# Reading an antibody interface with ribosome hibernation promoting factor

The target is ribosome hibernation promoting factor from Planctomycetota, possibly a single domain of it. The antibody Fv considered here faces a site built from helix, strand and loop segments, where hydrophobic side chains lie among acidic ones.

Target sequence: MNVTVKSPHMEVTDSIREFVEGKVAKLPKYYDMIQSVDVILDMEADQAVVEIVVSAKRRNTFVATHRAEDLYASVDQCLHKITEQLRRHKDRVRDRQGPSHSELSGGGL

Starting Fv: VH: EVQLVQSGAEVKKPGSSVKVSCKASGGTSRNYIISWVRQAPGQGLEWMGAIIRIRGRANYAQKFQGRVTITADESTSTAYMELSSLRSEDTAVYYCARSNPLGLTLDYWGQGTLVTVSS VL: NFMLTQPHSVSESPGKTVTISCTRSSGDVRYYGVQWYQQRPGSAPTTVIYENKKRRSGVPDRFSGSIDSSSNSASLTISGLKTEDEADYYCQSWSNTRLRVVFGGGTKLTVL

The two are predicted to dock like this:
Amino acid sequence: MNVTVKSPHMEVTDSIREFVEGKVAKLPKYYDMIQSVDVILDMEADQAVVEIVVSAKRRNTFVATHRAEDLYASVDQCLHKITEQLRRHKDRVRDRQGPSHSELSGGGL
Amino acid sequence: EVQLVQSGAEVKKPGSSVKVSCKASGGTSRNYIISWVRQAPGQGLEWMGAIIRIRGRANYAQKFQGRVTITADESTSTAYMELSSLRSEDTAVYYCARSNPLGLTLDYWGQGTLVTVSS
Amino acid sequence: NFMLTQPHSVSESPGKTVTISCTRSSGDVRYYGVQWYQQRPGSAPTTVIYENKKRRSGVPDRFSGSIDSSSNSASLTISGLKTEDEADYYCQSWSNTRLRVVFGGGTKLTVL
């Protein structure tokens, strides 16, 4: 899984990259077909703007954005939106292929 | 090389205002923050607030909210800090410093501007 | 909000090694980055270390920075102390809210 953390207008520091990469490294637990994750960080006035693009096998793409004053809270909320999309996609694939008992105990991810 | 040059020392009376300038020159990056930091005699560094140069919106320390106004003029690469309702405890050296917008690393400092508030 | 706590003063002899600590009261020190500034009497601060351990161009390699996740602290280490190292040293980090900057209280280094 390839991870890229960039900003179109400013330098991403090593400490910010370490936080983002550590959070993104957990995404395969939700969906194991991920090939790459692109994280785009920006600041607009006092708002941290985060965009996350997940590219997965079979041309699946998941995109989320979030804006908040707190950069790391914005990253976390953006990742939460991505995990919801991944869970819903995994549920749609399972419904077409029949249920997997080991993956769905209790009915949630 | 990046340089930050500040306006000269000022002597002010209580109740008045002061406006200190900070002109940036050199370097190639235009997307940075100018922070304002003061230091009273014998005291530590105190952050007052900052402005993102290109986007023009300022953020202030709670202590100075309502008394400080930070602005920027993109055409002259100059930032300004205005402190109103001056008191004797506002006597300090006022510094500008440049930082990266994402990590707030203060990579360049101005020479400082002494503001003396006396009756 | 958070605080950065430094010792008020440290002293050591020329040629020896000194370490100045900076403890962050909340937020993981790995993810916010700690800068170190040197201020000689009558002068503006200058950056010596940024992003925990990176030396600013022109800073001697006897200056080094580190972090310790278990104590949530950063350290500035100066080896081979010289009399010109006598200065005030400030650590600095940022608040993730509203782009706030926080300084430590400063440490006076005396080289005896």

Numbering runs sequentially along each chain and follows no antibody scheme. However plausible they look, the structures and binding effects below are computed, and none has been measured. Each variant is compared with the baseline, the best design up to that point.

## 1. Light-chain Trp94→Tyr and Asn96→His

What happens when light-chain CDR3 takes both Trp94→Tyr and Asn96→His?

Prediction: The pair is strongly deleterious, and the starting design remains the baseline. There, Trp94 lies against target Ile16 and Tyr72, while Asn96 hydrogen-bonds to target Asp70. The variant cannot be placed reliably on the target, so its contacts offer no explanation, and neither change can be blamed alone.

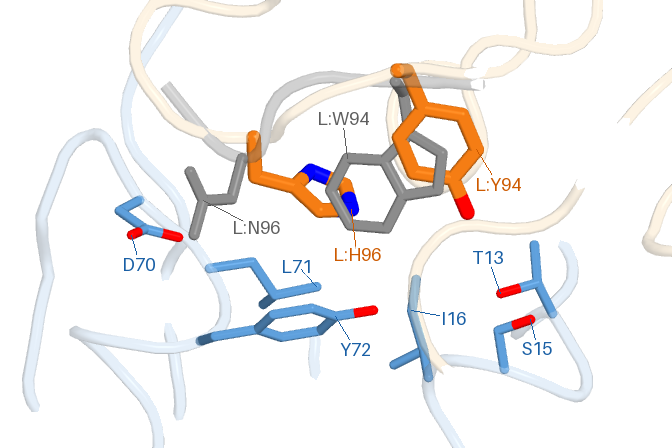
Light-chain Trp94→Tyr and Asn96→His near target Ile16, Asp70 and Tyr72, with old side chains gray, new ones orange and target residues blue. The close-ups each come from a single predicted structure, whose polar contacts are dashed; the text follows the consensus of the predictions, so the two can differ.

## 2. Heavy-chain Pro101→Ser

How does heavy-chain CDR3 respond to Pro101→Ser?

Prediction: Serine is strongly beneficial and enters the baseline. Proline rests against target Met10, whereas serine meets target Glu11. Its heavy-chain neighbors Asn100 and Leu102 gain backbone-to-backbone hydrogen bonds with Glu11, and heavy-chain Ile33 now touches Met10. Removing proline's rigid ring probably lets the loop pair with the target backbone, outweighing the hydrogen bonds lost between light-chain Glu51 and target Ser15.

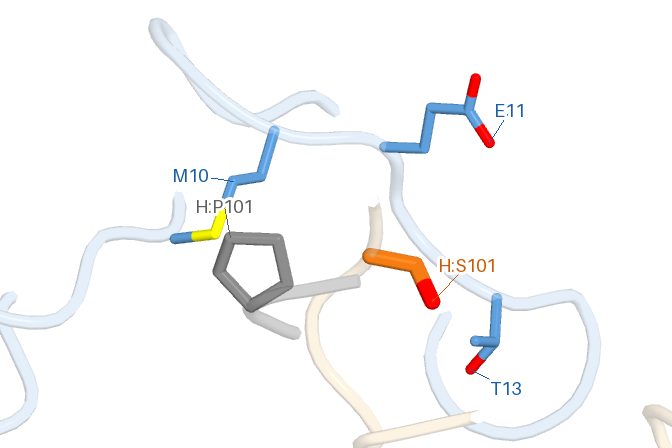
Heavy-chain Pro101→Ser beside target Met10, Glu11 and Thr13, with the old binder overlaid on the new pose.

## 3. Light-chain Asn96→Val

What does the branched, nonpolar side chain of light-chain Asn96→Val do?

Prediction: It is deleterious, so asparagine stays. In the current baseline, Asn96 hydrogen-bonds to the backbone of target Leu71 and Tyr72. Valine keeps the main-chain bond to Leu71 and touches target Asp70 and Tyr72, but its side chain cannot hydrogen-bond, which may explain the cost.

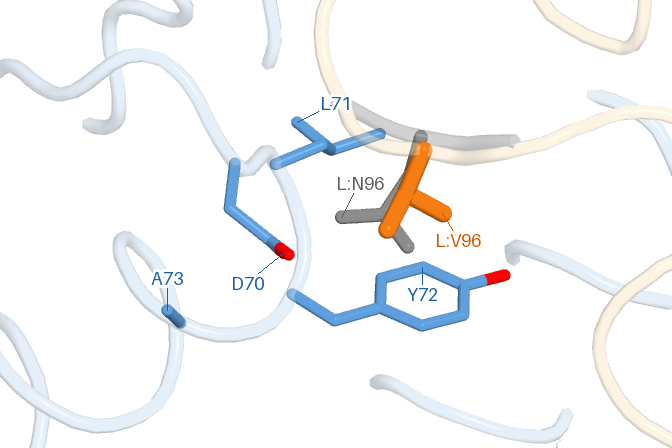
Light-chain Asn96→Val beside target Asp70, Leu71 and Tyr72.

## 4. Heavy-chain Asn100→Trp with light-chain Glu51→Thr and Asn96→Trp

What if heavy-chain Asn100→Trp joins light-chain Glu51→Thr and Asn96→Trp?

Prediction: Together they are strongly deleterious and are dropped. In the baseline, Asn100 pairs with the backbone of target Glu11, Glu51 in CDR2 meets target Thr13 and Asp14, and Asn96 engages target Leu71 and Tyr72. No dependable arrangement emerges for the variant. The bulky tryptophans may crowd the interface, but the individual effects cannot be separated.

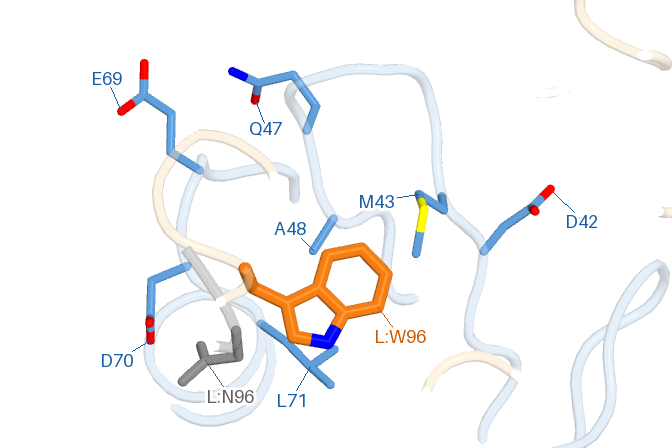
Light-chain Asn96→Trp with target Met43, Glu69, Asp70 and Leu71.

## 5. Heavy-chain Gly103→Thr

What follows when Gly103→Thr adds a side chain in heavy-chain CDR3?

Prediction: The effect is strongly deleterious, and glycine is kept. Glycine only grazes target Thr13 and Ile16, while threonine presses against both. Yet other heavy-chain contacts disappear: Asn31 with target Met10, Ser101 with target Glu11, and Leu102 with target Met43. The added bulk seems to disturb how the loop sits.

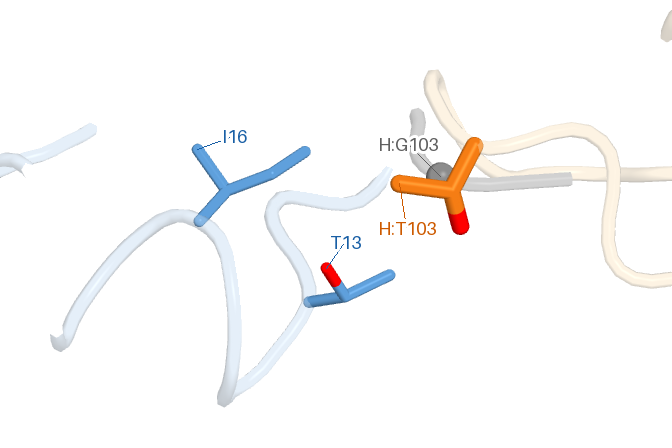
Heavy-chain Gly103→Thr beside target Thr13 and Ile16.

## 6. Light-chain Tyr31→Phe, Tyr32→Thr and Leu99→Asn

How does the light chain fare with Tyr31→Phe and Tyr32→Thr in CDR1, plus Leu99→Asn in CDR3?

Prediction: This set is strongly deleterious, leaving the baseline unchanged. Both tyrosines lean on target Tyr72. Phe31 still meets target Glu18 and Phe19, but neither it nor Thr32 keeps that packing against Tyr72. Asn99 also gives up leucine's contact with target Met43. Lost hydrophobic contact is a likely cause, though no single change is isolated.

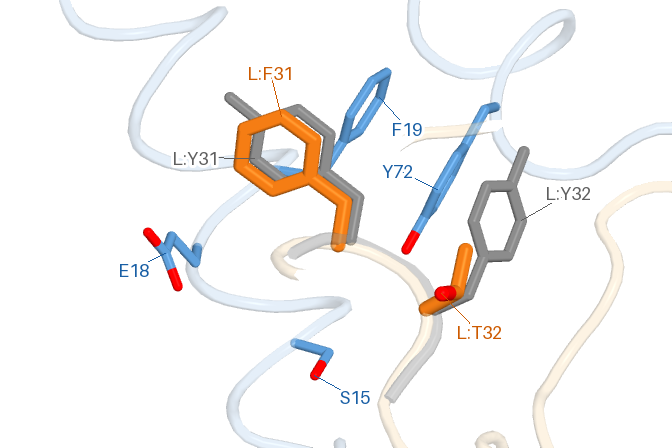
Light-chain Tyr31→Phe and Tyr32→Thr near target Ser15, Glu18, Phe19 and Tyr72.

## 7. Light-chain Tyr32→Leu

Does light-chain Tyr32→Leu make a difference by itself?

Prediction: It is essentially neutral, and the baseline keeps tyrosine. Leucine preserves the contact with target Tyr72, suggesting that this position does not require an aromatic ring.

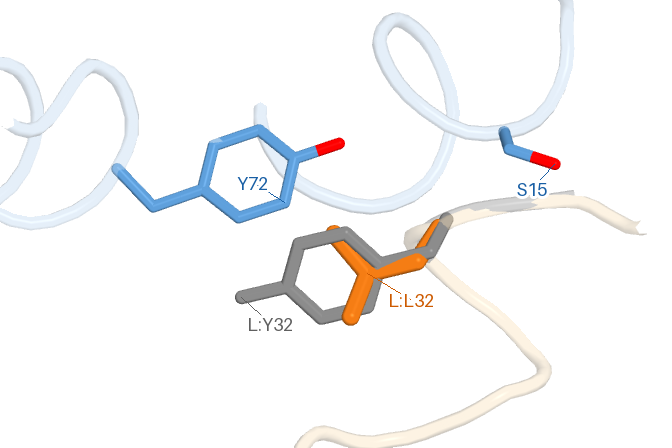
Light-chain Tyr32→Leu beside target Ser15 and Tyr72.

## 8. Light-chain Arg30→Lys and Tyr31→Leu

What about the neighboring light-chain changes Arg30→Lys and Tyr31→Leu?

Prediction: They are deleterious and are not carried forward. Lys30 keeps the backbone hydrogen bond to target Ser15, and Leu31 keeps the one to target Tyr72. Leucine, however, loses the ring's packing against target Glu18, Phe19 and Tyr72. That points toward position 31, although a contribution from lysine cannot be excluded.

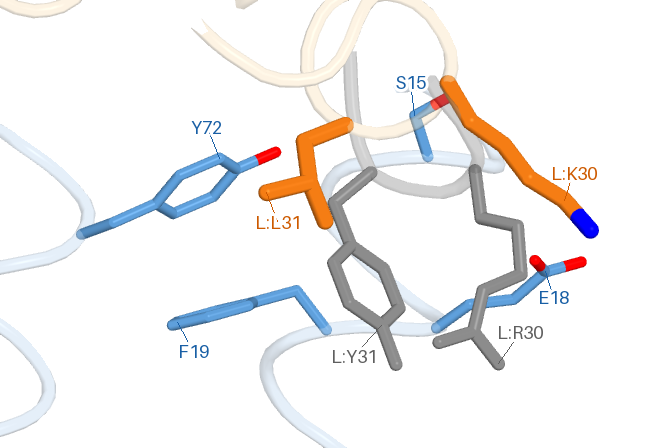
Light-chain Arg30→Lys and Tyr31→Leu near target Ser15, Glu18, Phe19 and Tyr72.

## 9. Light-chain Asp28→Glu, Tyr32→Ala and Asn96→Gly

Where do light-chain Asp28→Glu, Tyr32→Ala and Asn96→Gly take the design?

Prediction: The combination is beneficial and becomes the baseline. Position 28 makes no lasting target contact either way, Ala32 only brushes target Ser15 and Tyr72, and Gly96 retains the backbone bond to target Leu71.

Elsewhere in the light chain, Arg30 gains a salt bridge to target Glu18 and Asn52 a hydrogen bond to target Ser15, while Tyr31 loses its packing against Tyr72. Smaller side chains may let the loops settle differently, but the credit belongs to the set as a whole.

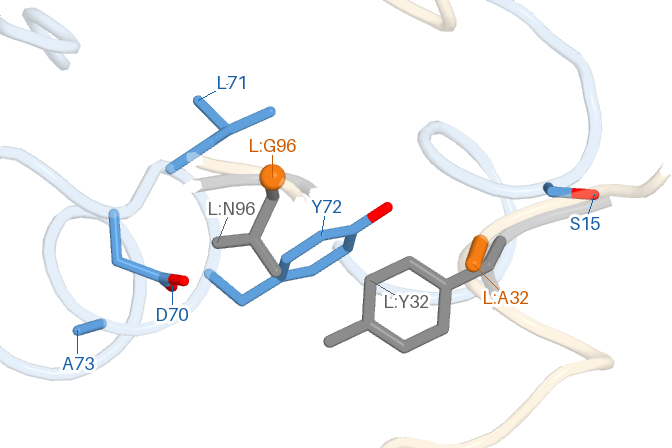
Light-chain Tyr32→Ala and Asn96→Gly near target Ser15, Asp70, Leu71 and Tyr72.

## 10. Heavy-chain Leu102→Ser

What comes of placing a small polar residue in heavy-chain CDR3 through Leu102→Ser?

Prediction: Serine is strongly deleterious here, so leucine remains. Leu102 nestles among target Ser7, Met10, Leu41 and Met43 while its backbone pairs with target Glu11. With serine, the complex has no trustworthy placement. Serine is presumably too small and polar to cover this largely hydrophobic patch.

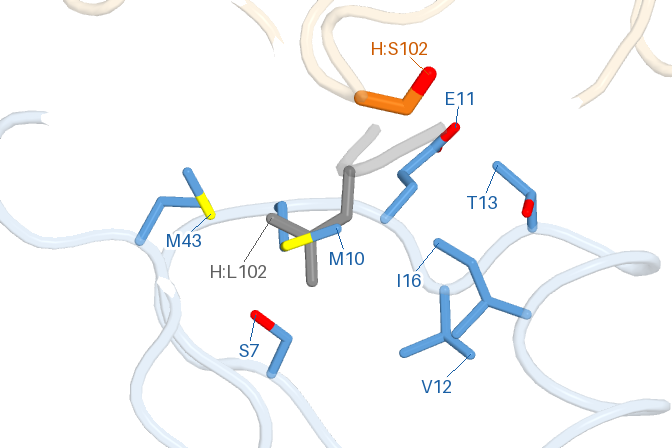
Heavy-chain Leu102→Ser with target Ser7, Met10, Glu11 and Met43.

## 11. Light-chain Gly96→Arg

How does a positive charge fare, introduced by light-chain Gly96→Arg?

Prediction: Arginine is deleterious, and the baseline stands. It keeps glycine's backbone bond to target Leu71, forms a salt bridge with target Asp70 and touches target Tyr72. Light-chain Asn52 loses its bond to target Ser15, but the contacts mostly look favorable and do not readily explain the result.

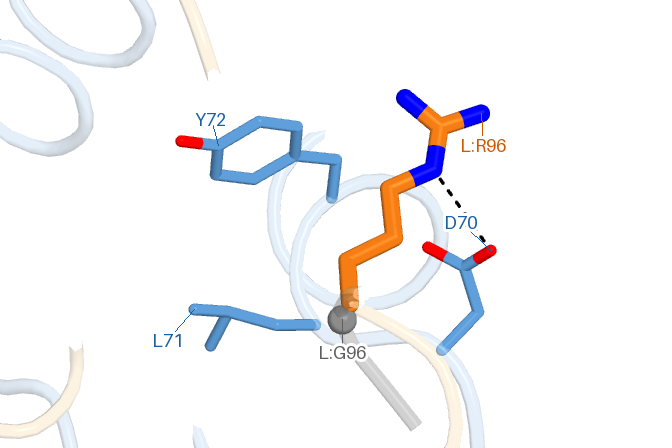
Light-chain Gly96→Arg beside target Asp70, Leu71 and Tyr72.

## 12. Light-chain Gly96→Leu

And a hydrophobic residue at the same spot, light-chain Gly96→Leu?

Prediction: This change is strongly deleterious, and glycine stays again. Leucine reaches target Tyr72 but forfeits the backbone bond to target Leu71. Light-chain Thr97 and Asn52 also lose their hydrogen bonds to target Asp70 and Ser15, respectively. Accommodating leucine may pull the loop out of its bonding geometry.

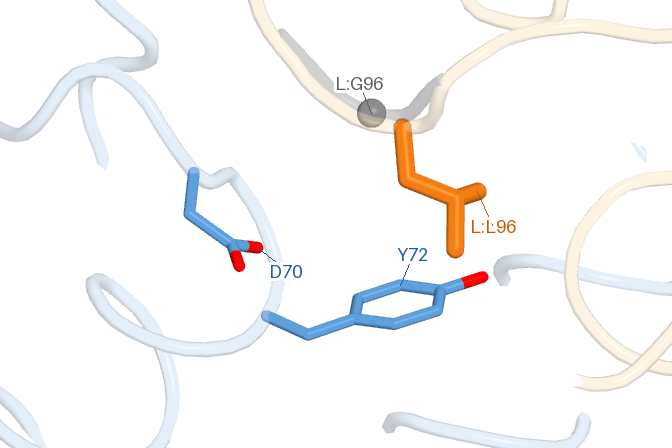
Light-chain Gly96→Leu beside target Asp70 and Tyr72.

## 13. Light-chain Glu51→Arg

What does the charge reversal Glu51→Arg do in light-chain CDR2?

Prediction: The reversal is strongly deleterious and is set aside. Although Glu51 sits near the like charge of target Asp14, it hydrogen-bonds to that residue's backbone and rests against target Thr13. Arginine finds no stable partner, the Fv shifts, and heavy-chain Arg57 loses contact with target Ala45. Glutamate's fit apparently matters more than the nearby repulsion.

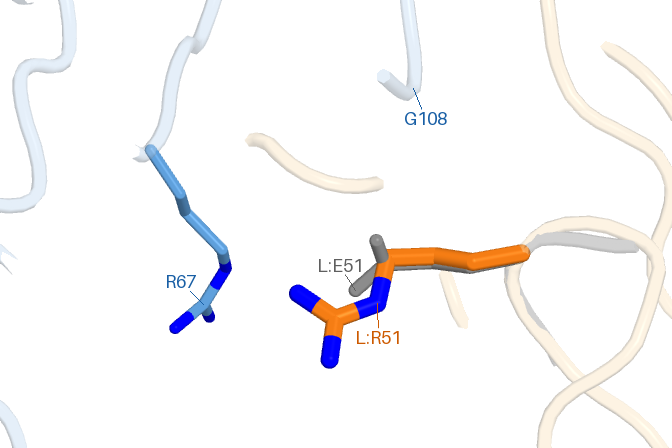
Light-chain Glu51→Arg with target Arg67 and Gly108, the old binder overlaid on the new pose.

## 14. Heavy-chain Asn100→Ile with light-chain Ala32→Phe

What results from pairing heavy-chain Asn100→Ile with light-chain Ala32→Phe?

Prediction: The pair is beneficial, and both join the baseline. Ile100 keeps the backbone bond to target Glu11 and now also packs against that residue. Phe32 makes firm contact with target Tyr72, which alanine scarcely reaches. Either gain, or both, could outweigh the bond lost between light-chain Asn52 and target Ser15.

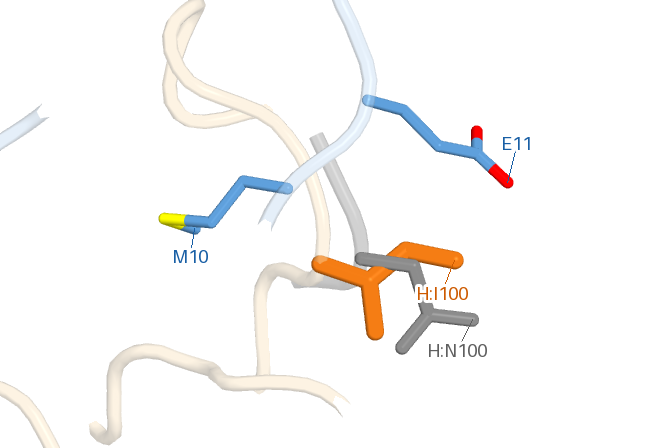
Heavy-chain Asn100→Ile beside target Met10 and Glu11.

## 15. Heavy-chain Arg30→Tyr

How does Arg30→Tyr in heavy-chain CDR1 compare?

Prediction: The change is roughly neutral, and arginine is retained. Arg30 hydrogen-bonds to the backbone of target Met10, whereas tyrosine merely skims target His9. That bond appears to contribute little.

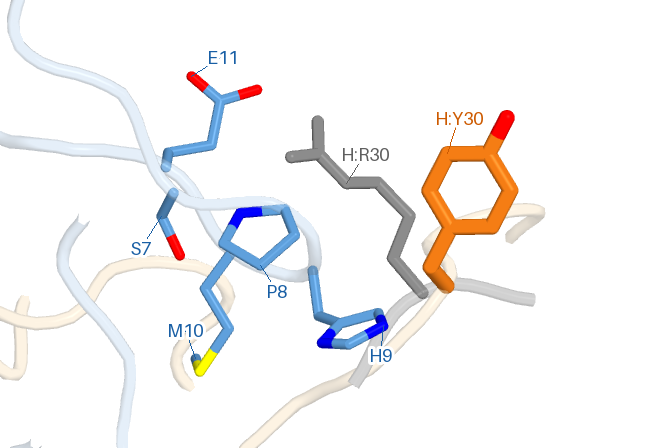
Heavy-chain Arg30→Tyr near target Pro8, His9 and Met10.

## The resulting design

Variant 14 is the best overall. It carries heavy-chain Asn100→Ile and Pro101→Ser with light-chain Asp28→Glu, Tyr32→Phe and Asn96→Gly, a set predicted to be strongly beneficial relative to the start.

Final Fv: VH: EVQLVQSGAEVKKPGSSVKVSCKASGGTSRNYIISWVRQAPGQGLEWMGAIIRIRGRANYAQKFQGRVTITADESTSTAYMELSSLRSEDTAVYYCARSISLGLTLDYWGQGTLVTVSS VL: NFMLTQPHSVSESPGKTVTISCTRSSGEVRYFGVQWYQQRPGSAPTTVIYENKKRRSGVPDRFSGSIDSSSNSASLTISGLKTEDEADYYCQSWSGTRLRVVFGGGTKLTVL

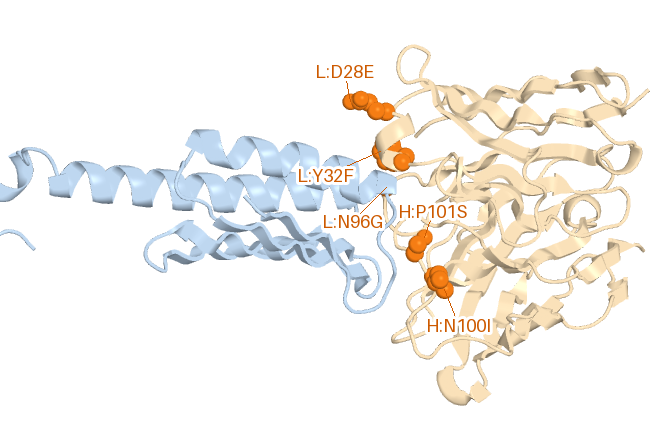
The final complex, with the target pale blue, the binder pale orange and side chains that differ from the start as orange spheres.

## What does this target want from a binder?

The predictions favor a heavy-chain CDR3 that pairs its backbone with target Glu11. That means serine over proline at 101, leucine at 102 against the hydrophobic patch around target Met10 and Leu41, and glycine at 103. Isoleucine at 100 fits too, though it is tested only in combination.

In the light chain, they favor Glu51 against target Thr13 and Asp14, and glycine at 96 with its backbone bonded to target Leu71. Combined changes suggest keeping the aromatic Tyr31 and Trp94 on the target's helical surface, while position 32 accepts several side chains. In the final model, light-chain Arg30, Lys54 and Arg98 supply salt bridges to the target's acidic residues.

The predictions disfavor a small polar residue at heavy-chain 102, added bulk at heavy-chain 103 or light-chain 96, and arginine at light-chain 51 or 96 despite the acids nearby. On this surface, preserving how the loops sit appears to matter more than adding a local contact.